# Designing an antibody Fv against ribosomal protein eL31

The target is large ribosomal subunit protein eL31 from Aeropyrum pernix.

Target sequence (residues unprefixed): MPSEGTWVYVVNLRRVYWGRRTRRAIRAVRMVREFVRRHTKADEVVIDNELNNYIWSRSREKPPARVKIIVSIREEEPEEGGERIRKAVVRLAGRKLRPGRYKG

Starting Fv (heavy chain H:, light chain L:, each numbered sequentially): VH: QVQLQQSGPRLVRPSQTLSLTCAISGDSVSSDDAAWSWIRQSPSRGLEWLGRTYYRSDWYNDYAVSVKSRITVNPDTSRNQFTLQLNSVTPEDTALYYCARHDYDSFGYYFDYWGQGTLVTVSS VL: QSALTQPASVSGSPGQSITISCTGTSSDVGGWNYVSWYQQHPDKAPKVLLYEVSDRPSGVSSRFSGSKSGNTASLTISGLQAEDQADYHCSSYTYDSTYVFGGGTKLTVL

Predicted structure:
Amino acid sequence: MPSEGTWVYVVNLRRVYWGRRTRRAIRAVRMVREFVRRHTKADEVVIDNELNNYIWSRSREKPPARVKIIVSIREEEPEEGGERIRKAVVRLAGRKLRPGRYKG
Amino acid sequence: QVQLQQSGPRLVRPSQTLSLTCAISGDSVSSDDAAWSWIRQSPSRGLEWLGRTYYRSDWYNDYAVSVKSRITVNPDTSRNQFTLQLNSVTPEDTALYYCARHDYDSFGYYFDYWGQGTLVTVSS
Amino acid sequence: QSALTQPASVSGSPGQSITISCTGTSSDVGGWNYVSWYQQHPDKAPKVLLYEVSDRPSGVSSRFSGSKSGNTASLTISGLQAEDQADYHCSSYTYDSTYVFGGGTKLTVL
Repeated sequence: MPSEGTWVYVVNLRRVYWGRRTRRAIRAVRMVREFVRRHTKADEVVIDNELNNYIWSRSREKPPARVKIIVSIREEEPEEGGERIRKAVVRLAGRKLRPGRYKG
Repeated sequence: QVQLQQSGPRLVRPSQTLSLTCAISGDSVSSDDAAWSWIRQSPSRGLEWLGRTYYRSDWYNDYAVSVKSRITVNPDTSRNQFTLQLNSVTPEDTALYYCARHDYDSFGYYFDYWGQGTLVTVSS
Repeated sequence: QSALTQPASVSGSPGQSITISCTGTSSDVGGWNYVSWYQQHPDKAPKVLLYEVSDRPSGVSSRFSGSKSGNTASLTISGLQAEDQADYHCSSYTYDSTYVFGGGTKLTVL
């Protein structure tokens, strides 16, 4: 896994429809977070408001079936010092971006 | 080539509402690849981002904490423009106000096009 | 009281290199990859020089370079020229999905 960089992914969210209707948007956000954690080995995942708003845009019961995201990975030390952590910050990708690795 | 054209200078009394308009050419205010911000500049505070409007399946806003209780940024799709409304102004709101676009496709979250600026004076 | 700290002024002679610092926190400069630098000449709107810490838009000279270490980003201008005399602003995206700017740095070319 590269140490730092920027990637564009498409996340399939269809499985959120298998659970309770009233929690689908919450699960969709959780699914994005877990997808990023798996693919990037991030210790922390930060979701940007624009992505969150998009997932909730129609209703909490009708999140999009797929979402394109931009993931930026940085390693940093905590404010108090200590072990370095791998942090992923995640935002909504524009429609024109293709999935793949981009410069970090 | 995107251009942002702002309304002209304003003199506003304290406690009144400041309203500014930014007209867009070369892009759409409803583009889902962009967002539209207001930024102001004063000698004492420098540049200060105030808020934005953007379209992602619906319209959304994000606002700076310092002005969140007083600010509204609205799109006007029929005129391809967006507006700033800042309520209850004080002399500390005196500044040069810019509108700006930020571009999602660049990964940078930077302001690639700026309006010419509108001088706003809040004085009794 | 800007959110990001920059030196108020810097100076250099033509041909030299200068560096401008921009210090924030772990929730802005240190947390995001979205640090940008803007050049502003008198009576003009700011113009982007760098984004994503070190990337240059098309048309920006390679004399402008950027880096970041911890909570501090840096803009370096090499081969200083008279037309580089301007104000320089850093900005960062924050964890609250807002933007913050530095107080600005006036560069004087001697």

All structures and outcomes here are computed predictions, plausible but untested by experiment.

## The basic rim: Arg74, Arg95 and Lys103

The first mutant has aspartate in place of L:Asn33, tyrosine in place of L:Glu52, asparagine in place of L:Asp55 and serine in place of L:Asp96. Predicted binding is essentially unchanged, so the starting design remains the running best. L:Tyr52 hydrogen-bonds to Thr6 and Ser72, where the glutamate only grazed the surface. However, L:Asp55's salt bridge to Lys103 and L:Tyr34's hydrogen bond to Arg91 disappear, so gains and losses may cancel.

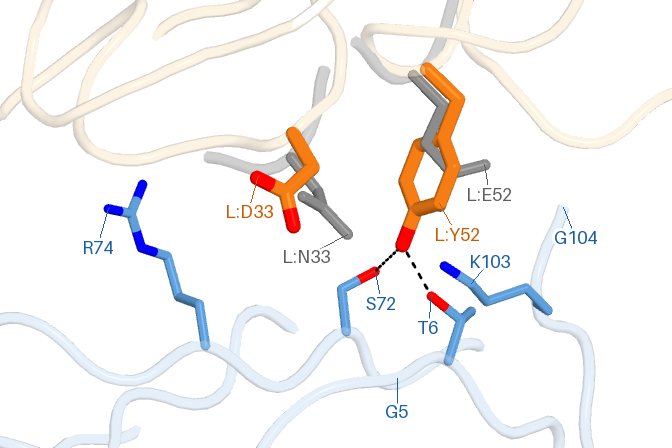
Tyrosine in place of L:Glu52 and aspartate in place of L:Asn33 near Thr6, Ser72 and Arg74, with old side chains gray, new ones orange and target residues blue. Dashes in these pictures mark polar contacts in a single prediction; a bond that most other predictions lack is treated as absent in the text.

Serine in place of H:Asp33, tyrosine in place of H:Ser106 and asparagine in place of L:Asp55 together perform on a par with the start in silico and are dropped. H:Tyr106 finds a contact with Lys96, perhaps offsetting the loss of H:Asp33's hydrogen bond to the Arg95 backbone and of the Lys103 salt bridge.

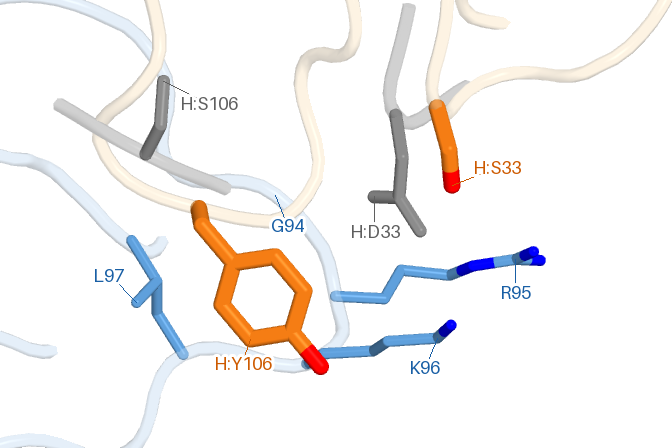
Serine in place of H:Asp33 and tyrosine in place of H:Ser106, near Arg95 and Lys96.

The next mutant combines tryptophan in place of both H:Tyr109 and L:Tyr99, aspartate in place of L:Asn33, tyrosine in place of L:Glu52 and serine in place of L:Asp96. It outperforms the start in silico and becomes the running best. L:Asp33 turns a hydrogen bond with Arg74 into a salt bridge, while L:Tyr52 bonds to Thr6 and Ser72 and leans on Lys103. H:Trp109 still lies against Arg91 but gives up the tyrosine's hydrogen bonds to Asp48 and Glu50. L:Ser96 and L:Trp99 make no lasting contact. Pairing with Arg74 while keeping the Lys103 bridge may help, but no mutation is isolated.

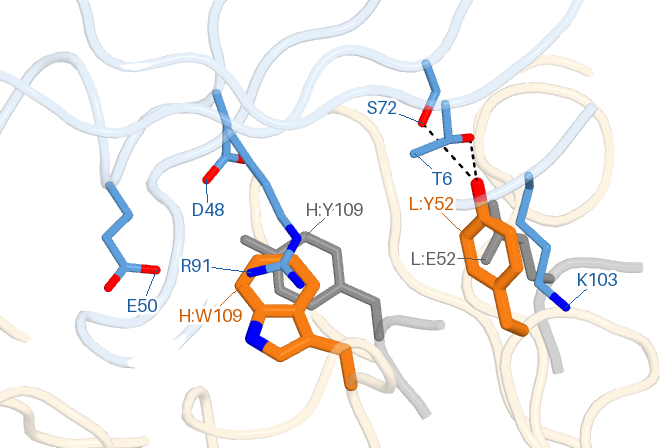
Tyrosine in place of L:Glu52 and tryptophan in place of H:Tyr109, with Thr6, Ser72 and Arg91.

## The aromatic contacts around Asp48, Glu50 and Arg91

With threonine in place of H:Asp33, lysine in place of H:Tyr54, phenylalanine in place of H:Asp105 and asparagine in place of L:Trp32, predicted binding is greatly diminished. The original residues engage Arg95, Glu50, Asn53 and Lys96, with L:Trp32 covering Asp48, Val89 and Arg91. The mutant cannot be placed reliably, so its contacts are unknown, though removing two interface rings is a plausible cause.

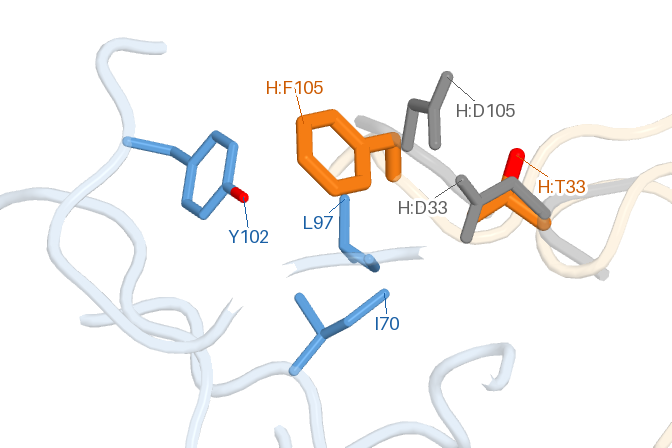
Phenylalanine in place of H:Asp105 and threonine in place of H:Asp33, with the old binder overlaid on the new pose and Ile70, Leu97 and Tyr102 drawn.

Another mutant carries tryptophan in place of H:Asp33, methionine in place of H:Phe107, threonine in place of L:Tyr93 and arginine in place of L:Ser97. It underperforms severely in silico and is likewise discarded. In the running best, H:Phe107 nestles among Thr6, Ile70, Tyr102 and Lys103, while L:Tyr93 and L:Ser97 hydrogen-bond to Asp48. Disturbing these could be costly, but the new binding mode is too uncertain to assign blame.

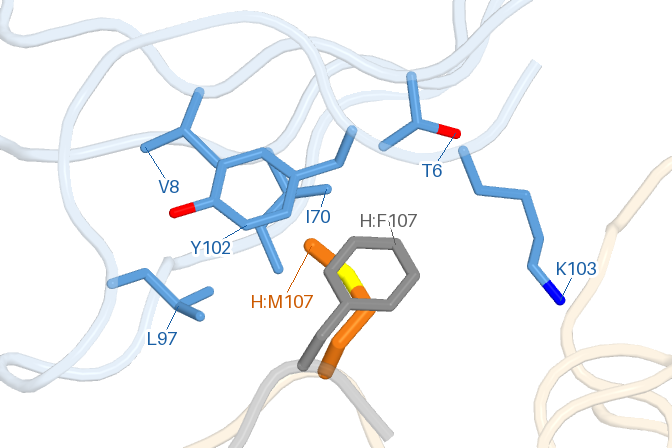
Methionine in place of H:Phe107, with Thr6, Ile70 and Tyr102.

Next come serine in place of H:Asp33, tyrosine in place of H:Trp109, leucine in place of L:Ser36 and asparagine in place of L:Asp55. The set is predicted to boost binding and is carried forward. H:Tyr109 regains its hydrogen bond to Glu50, and L:Asn55 holds Lys103 by a hydrogen bond instead of a salt bridge. H:Ser33 largely releases Arg95, whose backbone now bonds to H:Asp105. L:Leu36 stays off the target, so any contribution from it is probably indirect. These exchanges do not clearly explain the gain.

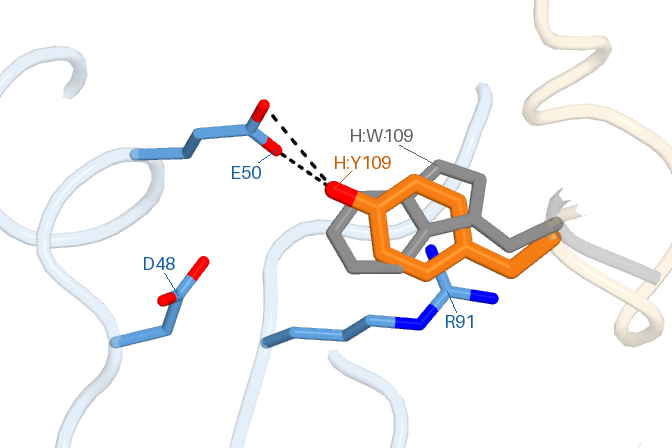
Tyrosine in place of H:Trp109, with Asp48, Glu50 and Arg91.

A mutant with tryptophan in place of H:Tyr109, tyrosine in place of L:Trp32 and threonine in place of L:Leu36 slightly underperforms this new running best in silico. H:Trp109 forfeits the Glu50 hydrogen bond, and L:Tyr32 keeps Val89 but no longer covers Asp48. The broader indole may suit that patch better, although the other mutations cloud the comparison.

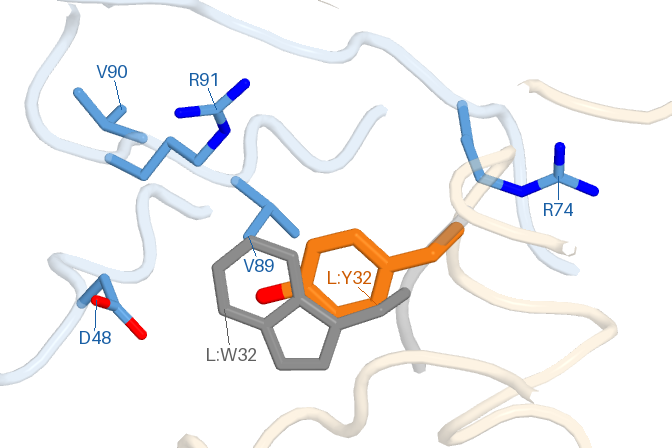
Tyrosine in place of L:Trp32, with Asp48, Val89 and Arg91.

## The helix at Ser57 and the patch around Ile70

Tyrosine in place of H:Arg56, lysine in place of H:Asp58 and threonine in place of L:Leu36 are together predicted to diminish binding slightly, and are not kept. H:Tyr56 preserves the arginine's contacts with the target's Tyr54 and Leu92 and adds Arg95 and the Ala93 backbone. H:Lys58 bonds to the backbone of Ser57, a residue the aspartate only brushed. Yet H:Tyr54 slips off Glu50 and L:Ser97 loses its packing against Asn49, which may outweigh the additions.

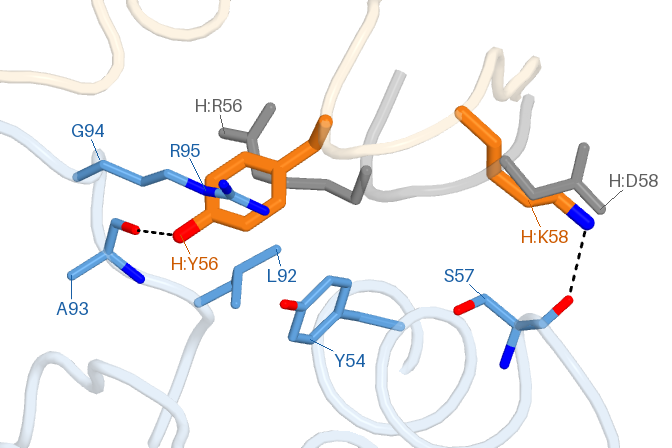
Tyrosine in place of H:Arg56 and lysine in place of H:Asp58, near the target's Tyr54, Ser57, Leu92 and Arg95.

With lysine in place of H:Arg52, valine in place of H:Phe107 and isoleucine in place of L:Gly31, predicted binding holds level and the running best stands. H:Lys52 preserves the salt bridge to Glu50. H:Val107 keeps Thr6, Tyr102 and the backbone hydrogen bond to Arg91, and also meets Ile70 and Leu97, suggesting that this greasy patch can accept a smaller hydrophobe. Arg74, meanwhile, loses its bond to the L:Gly31 backbone and its bridge to L:Asp33.

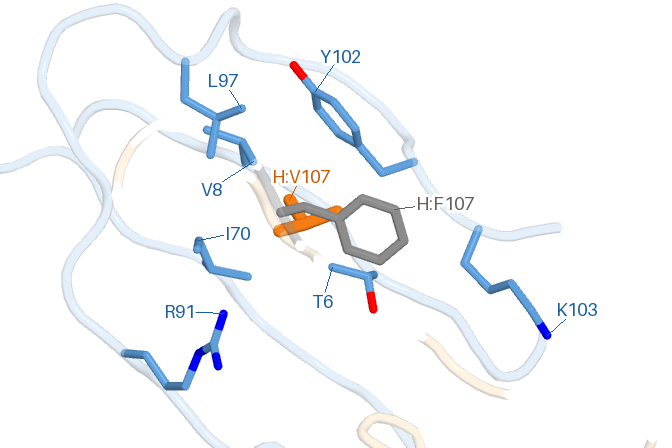
Valine in place of H:Phe107, among Thr6, Ile70, Leu97 and Tyr102.

Lysine in place of H:Asp58, glutamine in place of H:His102 and threonine in place of L:Leu36 make no appreciable difference in silico and are set aside. The lysine merely skims Ser57, like the aspartate, and the other two positions have no persistent target contact before or after.

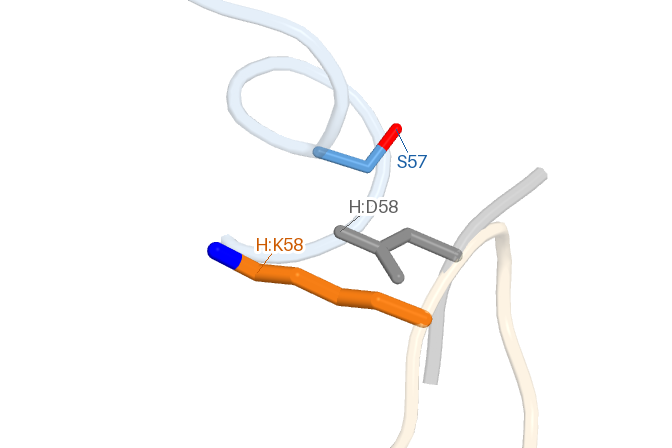
Lysine in place of H:Asp58, beside Ser57.

## The CDR3 loops and their margins

The next mutant has lysine in place of H:Asp58, tryptophan in place of H:Tyr109 and glutamine in place of L:Ser96. It outperforms the running best in silico, and all three mutations are kept. The contacts do not explain why: H:Lys58 hardly reaches Ser57, H:Trp109 keeps Arg91 but loses Glu50, and L:Gln96 gives up a faint touch on Asn49. Both H:Lys58 and H:Trp109 also appear in slightly poorer mutants, so their value may depend on context.

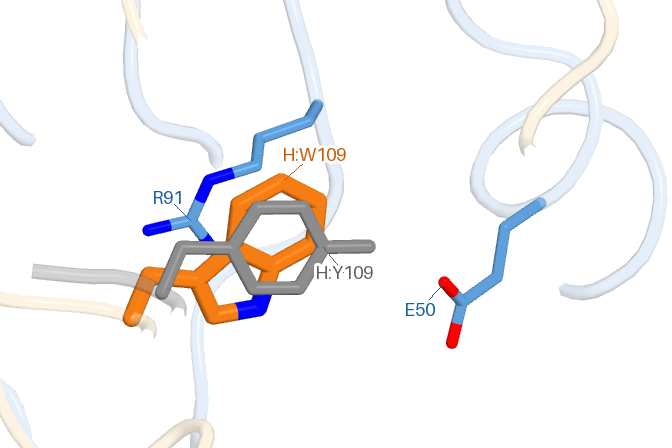
Tryptophan in place of H:Tyr109, with Glu50 and Arg91.

Lysine in place of H:Arg101, threonine in place of L:Leu36 and serine in place of L:Gln96 leave predicted binding about the same and are not adopted. None of these residues, old or new, steadily engages the target. The result hints that L:Gln96 alone does not account for the preceding gain.

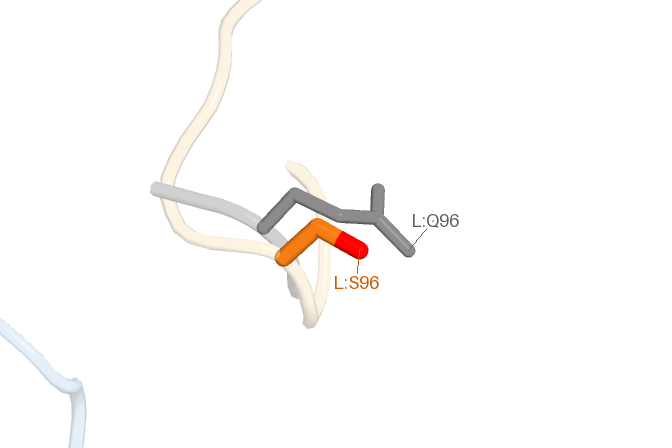
Serine in place of L:Gln96, with no target residue close enough to draw.

Combining lysine in place of H:Arg101, glutamine in place of H:His102 and threonine in place of L:Leu36 gives a tie in silico, so the running best stays. All three sit off the contact surface, and a new hydrogen bond from L:Ser54 to Lys103 brings no evident benefit.

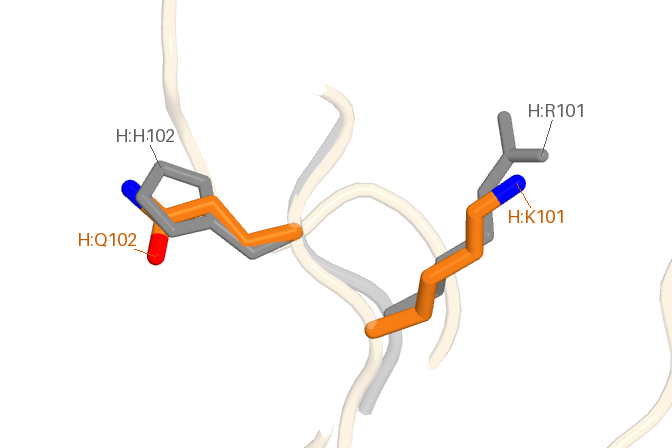
Lysine in place of H:Arg101 and glutamine in place of H:His102, with no target residue nearby.

On its own, glutamine in place of H:His102 is neutral for predicted binding and is not retained. Neither side chain holds the target, although elsewhere H:Tyr54 picks up a hydrogen bond to Asn53.

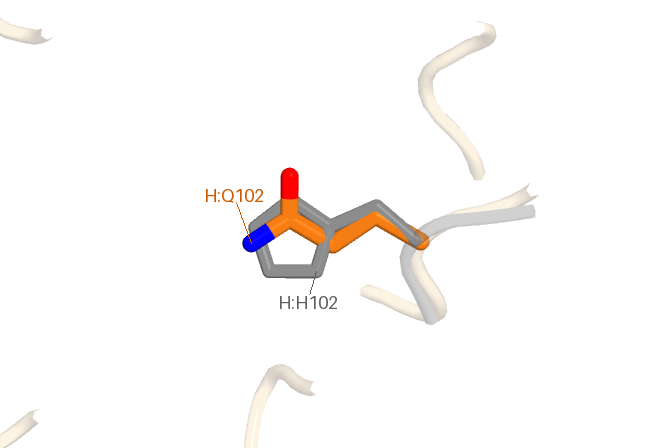
Glutamine in place of H:His102, with no target residue in range.

Lysine in place of H:Arg101, also alone, matches the running best in silico without displacing it. The charge is conserved at a position with no stable target contact, which probably explains the tolerance despite some contact shifts elsewhere.

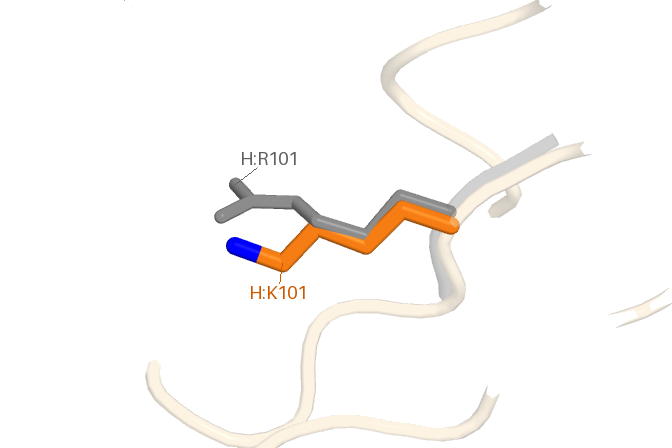
Lysine in place of H:Arg101, with no target residue in range.

## The whole interface

The best design overall is the eleventh mutant, which far outperforms the start in silico, with a moderately confident modelled interface. It differs from the start by H:Ser33, H:Lys58, H:Trp109, L:Asp33, L:Leu36, L:Tyr52, L:Asn55, L:Gln96 and L:Trp99.

Final Fv: VH: QVQLQQSGPRLVRPSQTLSLTCAISGDSVSSDSAAWSWIRQSPSRGLEWLGRTYYRSKWYNDYAVSVKSRITVNPDTSRNQFTLQLNSVTPEDTALYYCARHDYDSFGWYFDYWGQGTLVTVSS VL: QSALTQPASVSGSPGQSITISCTGTSSDVGGWDYVLWYQQHPDKAPKVLLYYVSNRPSGVSSRFSGSKSGNTASLTISGLQAEDQADYHCSSYTYQSTWVFGGGTKLTVL

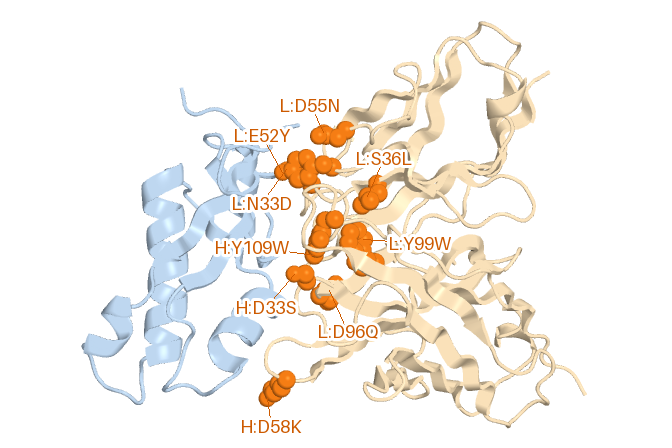
The final complex, with the target pale blue, the binder pale orange and side chains that differ from the start as orange spheres.

The predictions favor an aromatic center: L:Trp32, L:Tyr34 and either tryptophan or tyrosine at H:109 against Arg91, with H:Tyr54, H:Tyr60 and H:Tyr104 along Glu50 and Asn53. They favor hydroxyl donors at L:93 and L:97 for Asp48, and a hydrophobe at H:107 for the Thr6, Ile70 and Tyr102 patch, where phenylalanine serves and valine appears tolerated.

Around the rim, the favored designs pair H:Asp32 with Arg95 and L:Asp33 with Arg74, use H:Asp105 to hold the backbone at Arg95 and Lys96, and reach Thr6 and Ser72 with L:Tyr52. Not every basic residue needs an acid opposite it, since neutral L:Asn55 is accepted near Lys103.

The main thing to avoid is replacing several central aromatic and hydrogen-bonding residues at once, which accompanies the largest predicted losses. Extra peripheral contacts do not guarantee better predicted binding, and the mild mutations tried at H:101 and H:102 offer no computed advantage.